The starting design was an antibody Fv, a pair of heavy and light variable domains, set against a DUF222 domain-containing protein from Actinomycetes.

Target sequence: MSRSEGRPTLVRATDAAAGLKSGTWESVHALAVLAMVSRDSSVLERAHTTAAGLKPGTWESVVALARLAEAEQDLGSIA

Starting design: VH: QVQLQQSGAELVRPGTSVKVSCKASGYTFTLFNMEWIKQRPGQGLEWIGVISPKNGKTNYNEKFRVKATLTADKSSSTAYMQLSSLTSDDSAVYFCARDSFNYWGQGTLVTVSA VL: DIVMTQAAPSVPVTPGESVSISCRSSKSLVDSNGYADLFWFLQRPGQSPQVLIYRVFLRASGVPDRFSGSGSGTAFTLRISRVEAEDVGVYYCMQSLESPRTFGSGTRLEIK

The predicted pose of the binder on its target:
């Protein structure tokens, strides 16, 4: 059995996230989703850092930033 | 580098109030909630509550709802906890921690002594 | 409130050996995403607590891989392999499923 098999999917997702590139809308989107599922503010913080390199005015950047805003609201929500 | 720097130790009399500060640096203060935790000497940890620095919303452990008041000042990037009507049961170390507990202040010892 | 139980108040260990620390919750900690919302902290003498494990299985940044978490539902285990002197301290579990967040009473790791 390989090291990646038999581990929870969330652990595998967190490990895979290490390879995400900075400054891409795909990376911002993926990190925003991971932050929400993992409830990990450090992933949210990395998503913000990654987003600093997004090209303004593209539809992809708008979608990625909207997902990041959703993650920010979700993790910051106080019931 | 993320840092949470808490105010210094307090020696206070019963029936008074004390205000503990937690100054944040190295990150955007309004993006993350701030948690407060109590630890009596030689004992475990109790969660006091959480505050959103963005909008001031709070959620308290009911045990502390009357005892503790959490506030945050965006302009100084500082969270505060005020403890009122102090008794010897309030003698403890108090910590601030950033959500999800990956950064903690160094702790503030409050001693309530007659 | 969810009660978190750490039945062992202390555990002695010989350096280089492995140890497991147990924690139980009074109800399931599994959230709507299917994962339990369970933390492990270490508090070394004279220091603030530090998170070791969150979401039962995930190591916090900078935590060595000799620390691992397991469990499900209401029963959770922190395993420390190849214990080192710097691992001395009190280990706490905490649930974050419901308000108020609640901690176990702690398990002190002692080197003998």
């Amino acid at each position: 059995m390989s090291r990646s098999e038999g581990r929870p999917t969330l652990v595998r997702a967190t490990d895979a996230a290490a390879g995400l590139k900075s400054g891409t809308w795909e990376s911002v989107h993926a990190l925003a989703v991971l932050a929400m599922v993992s409830r990990d503010s450090s992933v949210l913080e990395r998503a913000h850092t990654t987003a600093a390199g997004l090209k303004p005015g593209t539809w992809e950047s708008v979608v990625a930033l909207a997902r990041l805003a959703e993650a920010e609201q979700d993790l910051g929500s106080i019931a | 580098q993320v840092q949470l720097q808490q105010s210094g130790a307090e020696l206070v009399r019963p029936g008074t109030s004390v205000k503990v500060s937690c100054k944040a640096s190295g990150y955007t203060f309004t993006l993350f909630n701030m948690e407060w935790i109590k630890q009596r000497p030689g004992q475990g940890l109790e969660w006091i509550g959480v505050i959103s620095p963005k909008n001031g919303k709070t959620n308290y452990n009911e045990k502390f709802r009357v005892k503790a008041t959490l506030t945050a000042d965006k302009s100084s990037s500082t969270a505060y906890m005020q403890l009122s009507s102090l008794t010897s049961d309030d003698s403890a170390v108090y910590f601030c921690a950033r959500d999800s507990f990956n950064y903690w202040g160094q702790g503030t010892l409050v001693t309530v002594s007659a | 409130d969810i009660v978190m139980t750490q039945a062992a108040p202390s555990v002695p260990v010989t350096p280089g050996e492995s140890v497991s620390i147990s924690c139980r919750s009074s109800k399931s900690l599994v959230d709507s995403n299917g994962y339990a919302d369970l933390f492990w902290f270490l508090q070394r003498p004279g220091q603030s607590p530090q998170v070791l494990i969150y979401r039962v299985f995930l190591r916090a940044s900078g935590v060595p891989d000799r620390f691992s978490g397991s469990g499900s539902g209401t029963a959770f285990t922190l395993r420390i392999s190849r214990v080192e002197a710097e691992d001395v301290g009190v280990y706490y579990c905490m649930q974050s499923l419901e308000s108020p967040r609640t901690f176990g009473s702690g398990t002190r790791l002692e080197i003998k």

Residues are numbered sequentially along each chain; H: and L: mark the binder's heavy and light chains, and unprefixed residues belong to the target. All structures and outcomes came from computed predictions, not from measurements.

The heavy chain lay against the target helix bearing Ser41, Glu45 and His48 and reached the tail around Gly76 and Ile78. The light chain covered the hydrophobic Pro8, Leu10 and Val11 and the stretch from Val37 to Asp40. This design was the first baseline, the best so far against which a trial was judged.

Trial 1 made the edit H:Leu31Val in CDR-H1, where leucine packed against His48 and Glu72. The predicted affinity was compromised. Valine touched the same residues, so the contacts offered little explanation, although its shorter side chain may have fitted less snugly.

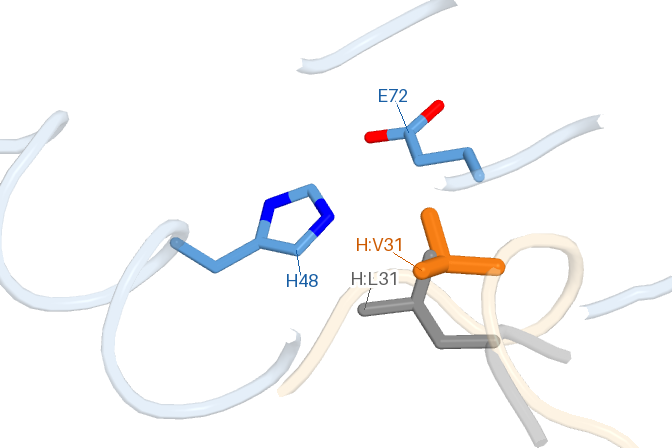
H:Leu31Val beside His48 and Glu72, with the old side chain gray, the new one orange and target residues blue. Here and below, any dashes link polar atoms that lie close in one sampled model; a bond that most other predictions lack is treated as absent in the text.

Trial 2 tested H:Asp99Leu in CDR-H3, where aspartate hydrogen-bonded to Ser41 through its backbone. The edit helped predicted binding and entered the baseline. Leucine kept that bond and packed against Leu75, while H:Arg98 and H:Asn102 gained hydrogen bonds to Ser41 and Ser42, respectively. A nonpolar side chain probably suited Leu75 better than a charge did.

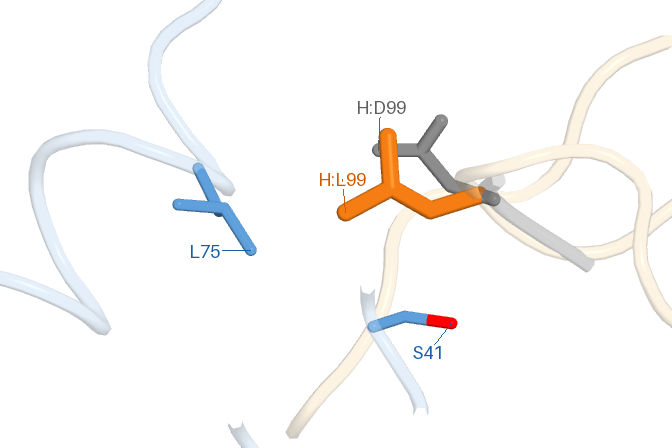
H:Asp99Leu with Ser41 and Leu75.

Trial 3 paired H:Asn33Leu with L:Gly34Ser. The asparagine hydrogen-bonded to the Gly76 backbone and touched Gly76 and Ile78; the glycine had no steady contact. The variant was expected to lose affinity. Leucine preserved the packing but could not form the bond, a plausible cost, though the serine, still without steady contact, might have disturbed its own loop.

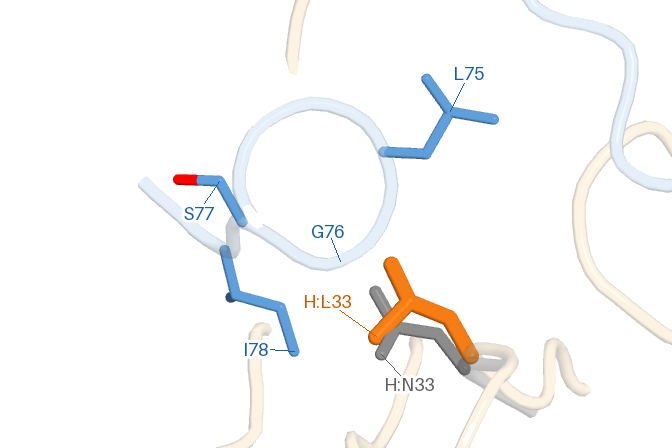
H:Asn33Leu near Gly76 and Ile78.

Trial 4 introduced L:Phe57Pro in CDR-L2, whose ring rested on Pro8 and Val11. In the model, this was a loss for binding. Proline reached only Val11, and neighboring light-chain contacts with Leu10 and Val37 disappeared. It probably covered the hydrophobic patch less well and may have constrained the loop.

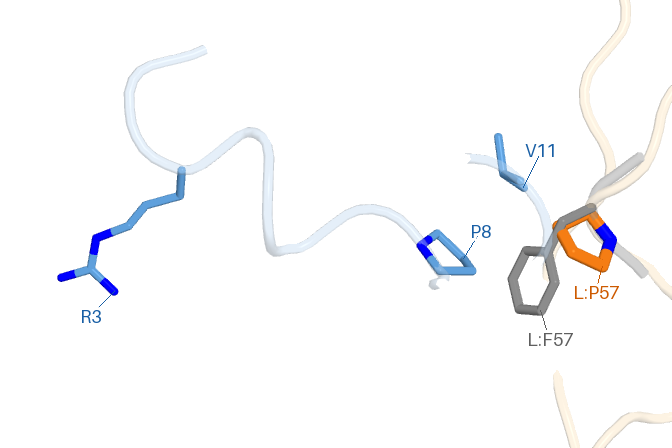
L:Phe57Pro with Pro8 and Val11.

Trial 5 made the framework edit L:Tyr54Asp, replacing a tyrosine that packed against Asp40 and hydrogen-bonded to it. The variant was predicted to be far less able to bind. No reliable pose emerged, so its contacts were unknown, but removing the ring and placing a negative charge beside Asp40 were both likely penalties.

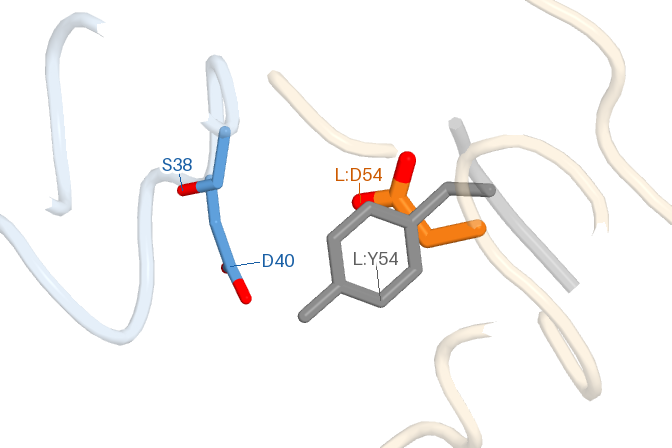
L:Tyr54Asp with Ser38 and Asp40.

Trial 6 tested H:Phe32Leu, at a position lying against Ser41, Leu44 and Glu45. In the prediction, the variant looked like a better binder, and it became the baseline. Leucine retained Ser41 and Glu45, H:Leu31 extended onto Leu44 and Glu45, and H:Asn59 bonded to the Ile78 backbone. The smaller side chain may have let CDR-H1 settle against the helix.

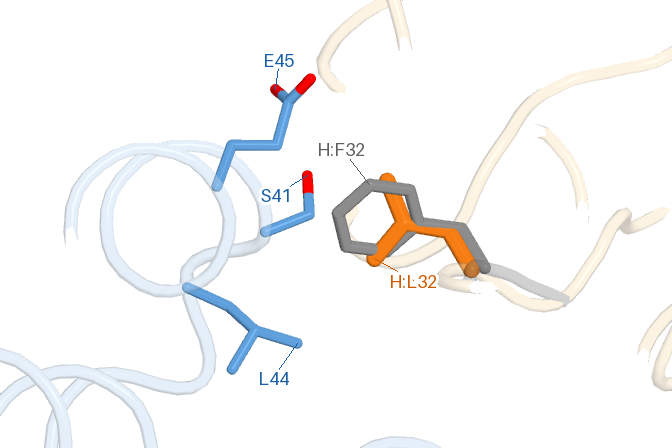
H:Phe32Leu with Ser41, Leu44 and Glu45.

Trial 7 introduced L:Arg55Asn in CDR-L2. Arginine packed against Leu10, Ser38 and Arg39 and hydrogen-bonded to the Val37 backbone. Computed affinity fell. Asparagine bonded to the Ser38 backbone instead and no longer reached Arg39, suggesting that this site preferred a longer or positively charged side chain.

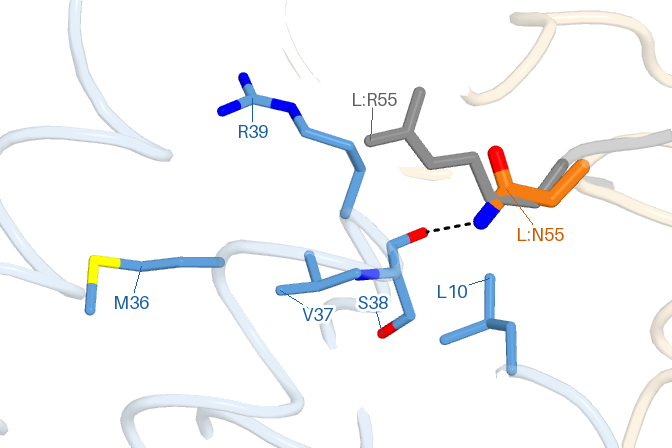
L:Arg55Asn among Leu10, Val37, Ser38 and Arg39.

Trial 8 made the edit H:Leu31Tyr, where leucine now touched Leu44, Glu45, His48 and Glu72. This hindered predicted binding. Tyrosine kept only His48. Taken with the valine result, this suggested a space that leucine fitted better than either a shorter branch or a bulky ring.

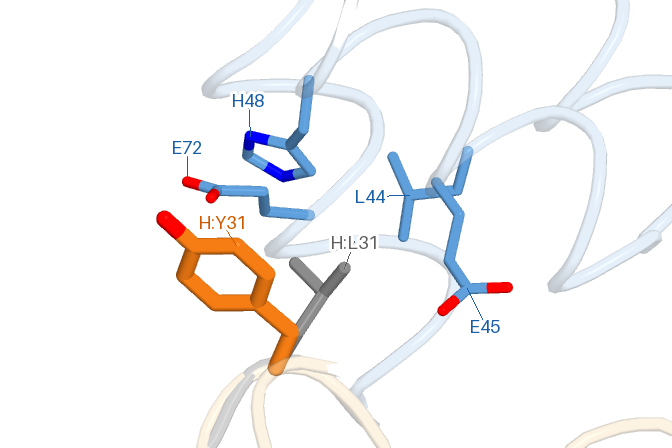
H:Leu31Tyr with Leu44, Glu45, His48 and Glu72.

Trial 9 combined H:Thr58Trp and H:Arg98Asn. The threonine only grazed Ile78, whereas the arginine formed a salt bridge with Glu45 and a hydrogen bond to Ser42. The variant was expected to lose much affinity. Tryptophan remained peripheral, and asparagine merely brushed Ser41. The missing salt bridge was a likely cause, but the pairing left that uncertain.

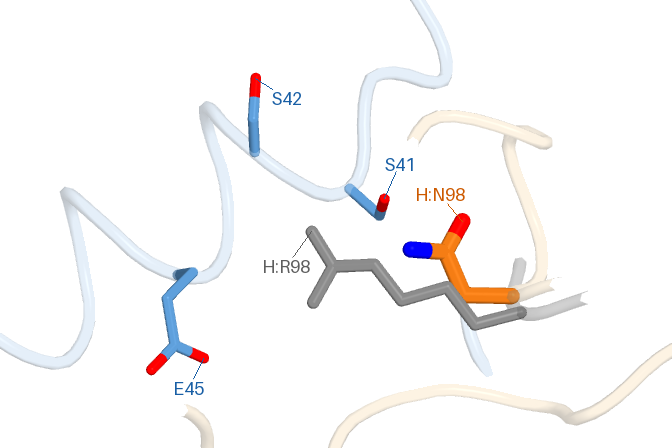
H:Arg98Asn with Ser41, Ser42 and Glu45.

Trial 10 changed the same arginine, the partner of Glu45 and Ser42, with H:Arg98Gln alone. The modelled result was a large loss for binding. Glutamine made no steady contact, and H:Leu32 also lost touch with Glu45. A neutral amide apparently could not replace arginine's reach and charge.

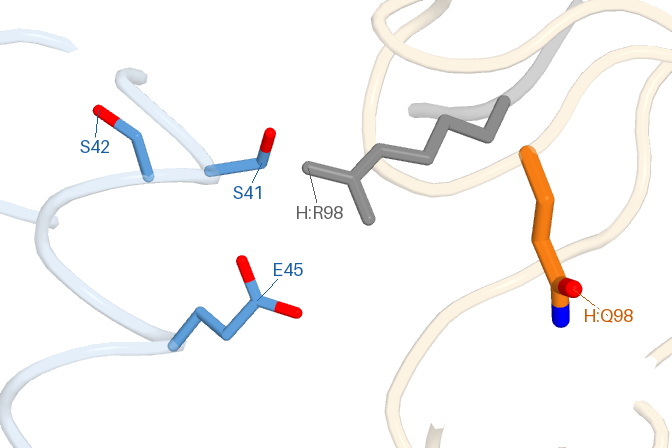
H:Arg98Gln with Ser41, Ser42 and Glu45.

Trial 11 paired L:Asn33Tyr in CDR-L1 with L:Ser99Ala in CDR-L3. The asparagine rested on Val37, and the serine grazed Ala79. The variant was predicted to be better able to bind, and both edits joined the baseline. Tyrosine packed against Met36, Val37 and Asp74 and hydrogen-bonded to Asp74, while alanine only skimmed Ile78 and Ala79. A ring tipped with a hydroxyl plausibly suited that mixed surface, though neither edit was tested alone.

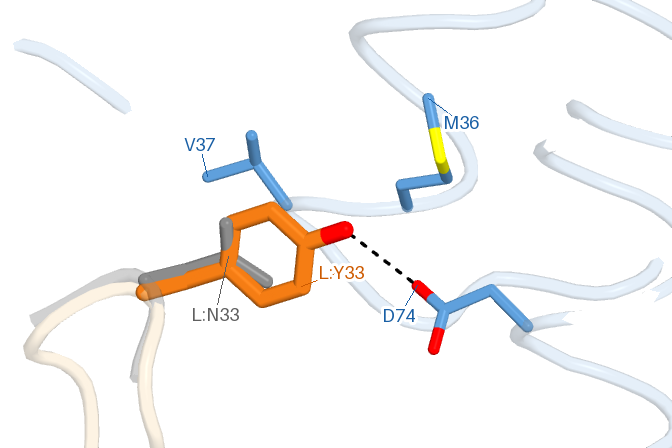
L:Asn33Tyr with Met36, Val37 and Asp74.

Trial 12 tested L:Ala99Gly, removing the methyl group that skimmed Ile78 and Ala79. The variant looked neither better nor worse in predicted binding, so alanine stayed. Glycine made no steady contact, suggesting that the methyl had contributed little.

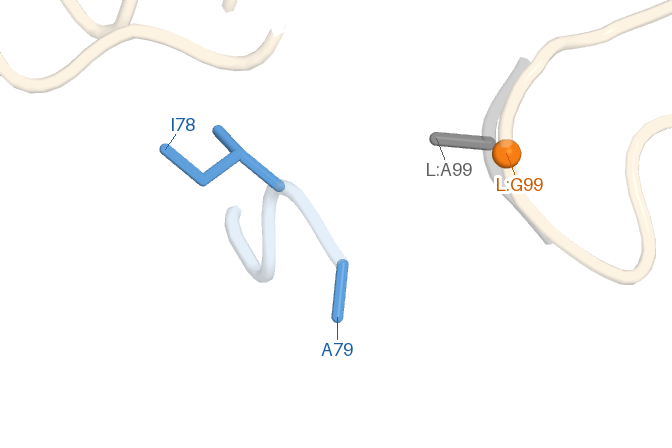
L:Ala99Gly near Ile78 and Ala79.

Trial 13 introduced H:Ser52Asn in CDR-H2, where serine lay at the edge of Ile78. Predicted affinity was roughly conserved, and the baseline stood. Asparagine hydrogen-bonded to the Gly76 backbone, but H:Arg98 lost its bond to Ser42, so gains and losses may have cancelled.

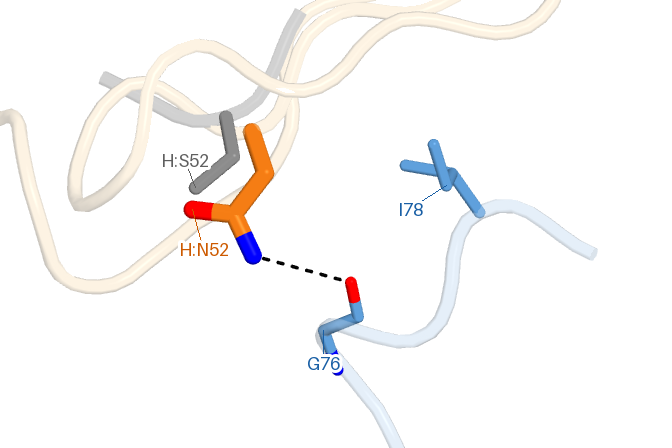
H:Ser52Asn with Gly76 and Ile78.

Trial 14 made the edit L:Arg55Lys, where arginine bonded to the Val37 backbone and touched Ser38 and Arg39. The edit was about neutral for computed binding and was not kept. Lysine preserved those contacts and added Leu10. Unlike asparagine, it shared arginine's long reach and positive charge, which probably explained the tolerance.

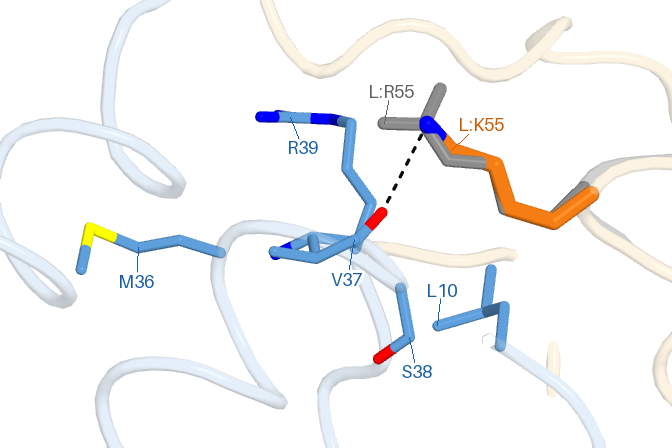
L:Arg55Lys among Leu10, Val37, Ser38 and Arg39.

Trial 15 combined H:Tyr27Asp and L:Leu58Thr. The tyrosine brushed Glu45, and the leucine packed against Leu10, Val11 and Ser38. The variant was expected to lose a great deal of affinity. The binder adopted a different pose, with aspartate grazing Ser41 and threonine making no steady contact. Lost hydrophobic packing or a new negative charge near Glu45 could have been responsible.

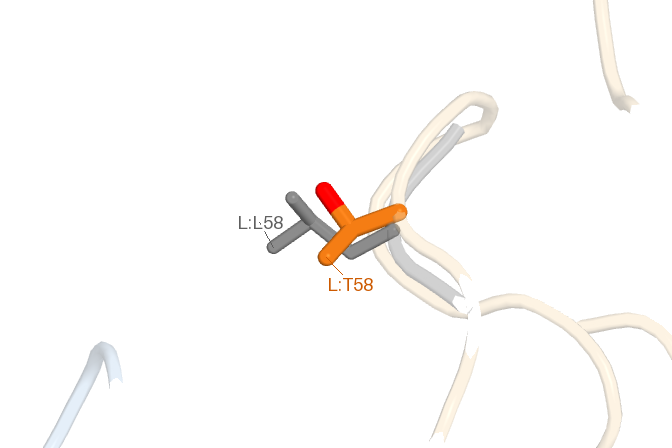
L:Leu58Thr, with the old binder superimposed on the new pose and no target residue near enough to draw.

Trial 16 paired H:Leu31Phe with H:Asn33Tyr. The leucine touched Leu44, Glu45, His48 and Glu72, and the asparagine bonded to the Gly76 backbone. Together the edits were a predicted loss for binding. Phenylalanine contacted only His48, echoing tyrosine at that position. H:Tyr33 packed against Glu72, Gly76 and Ile78 but lacked the backbone bond. Either change might have outweighed a new salt bridge between H:Lys54 and Glu72.

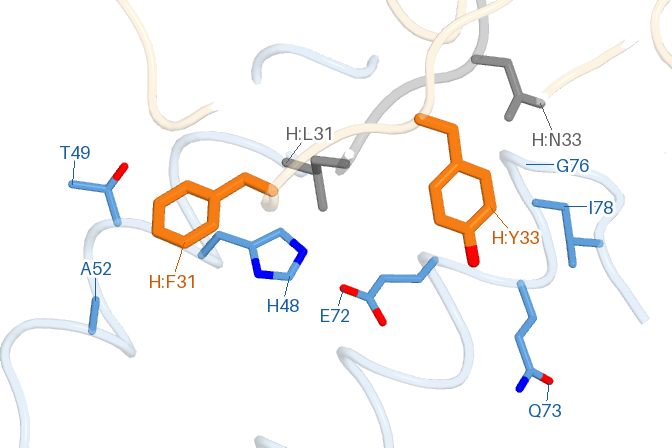
H:Leu31Phe and H:Asn33Tyr near His48, Glu72, Gly76 and Ile78.

Trial 17 combined L:Asp31Glu and L:Leu58Lys. The aspartate grazed Arg39, while the leucine lay on Leu10, Val11 and Ser38. The variant was predicted to be much less able to bind, and it yielded no trustworthy pose. A charge against the hydrophobic patch seemed the likelier problem, but the edits were not separated.

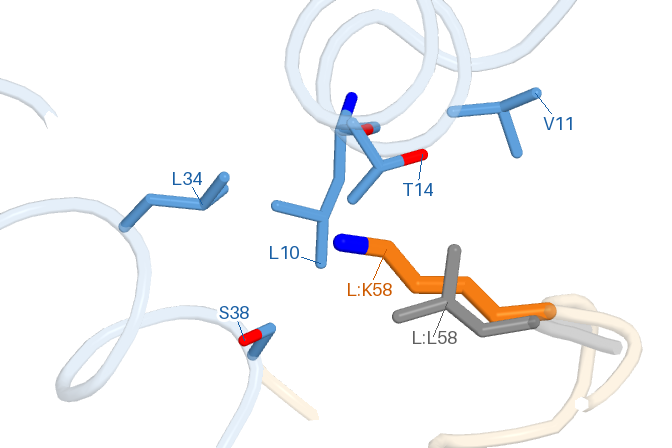
L:Leu58Lys, superimposed on the earlier design's pose, near Leu10, Val11 and Ser38.

The best design overall came from trial 11 and carried H:Phe32Leu, H:Asp99Leu, L:Asn33Tyr and L:Ser99Ala. It was predicted to bind far better than the starting design, with a confidently modelled interface.

Final design: VH: QVQLQQSGAELVRPGTSVKVSCKASGYTFTLLNMEWIKQRPGQGLEWIGVISPKNGKTNYNEKFRVKATLTADKSSSTAYMQLSSLTSDDSAVYFCARLSFNYWGQGTLVTVSA VL: DIVMTQAAPSVPVTPGESVSISCRSSKSLVDSYGYADLFWFLQRPGQSPQVLIYRVFLRASGVPDRFSGSGSGTAFTLRISRVEAEDVGVYYCMQSLEAPRTFGSGTRLEIK

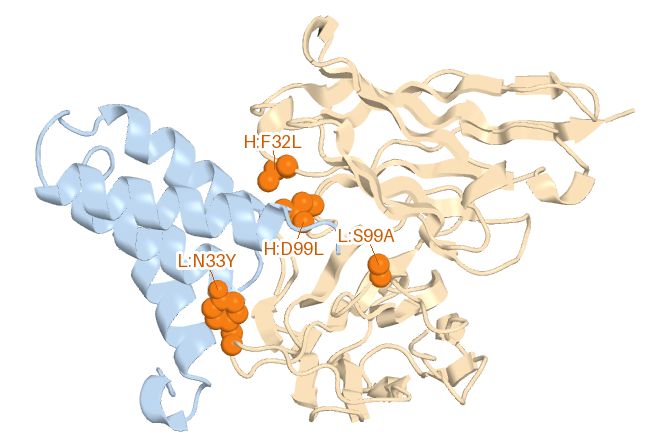
The final complex, with the target pale blue, the binder pale orange and side chains differing from the start as orange spheres.

Against this target, the predictions favored polar anchors surrounded by well-fitted nonpolar side chains. The clearest anchors were H:Arg98, paired with Glu45, and L:Tyr54, bonded to Asp40. Leucine suited H:31 and H:32 along the helix and H:99 beside Leu75. L:Phe57 and L:Leu58 covered the Leu10 and Val11 patch, and arginine or lysine served at L:55 near the Val37 backbone. Paired edits gave more tentative support to asparagine at H:33, bonded to the Gly76 backbone, and tyrosine at L:33, spanning Met36, Val37 and Asp74. H:52 and L:99 tolerated the small changes tried.

The predictions disfavored neutral amides at H:98 or L:55, an acid facing Asp40, valine or aromatic rings at H:31, and proline at L:57. Polar or charged replacements for L:Leu58 also appeared risky, although they were seen only alongside other edits.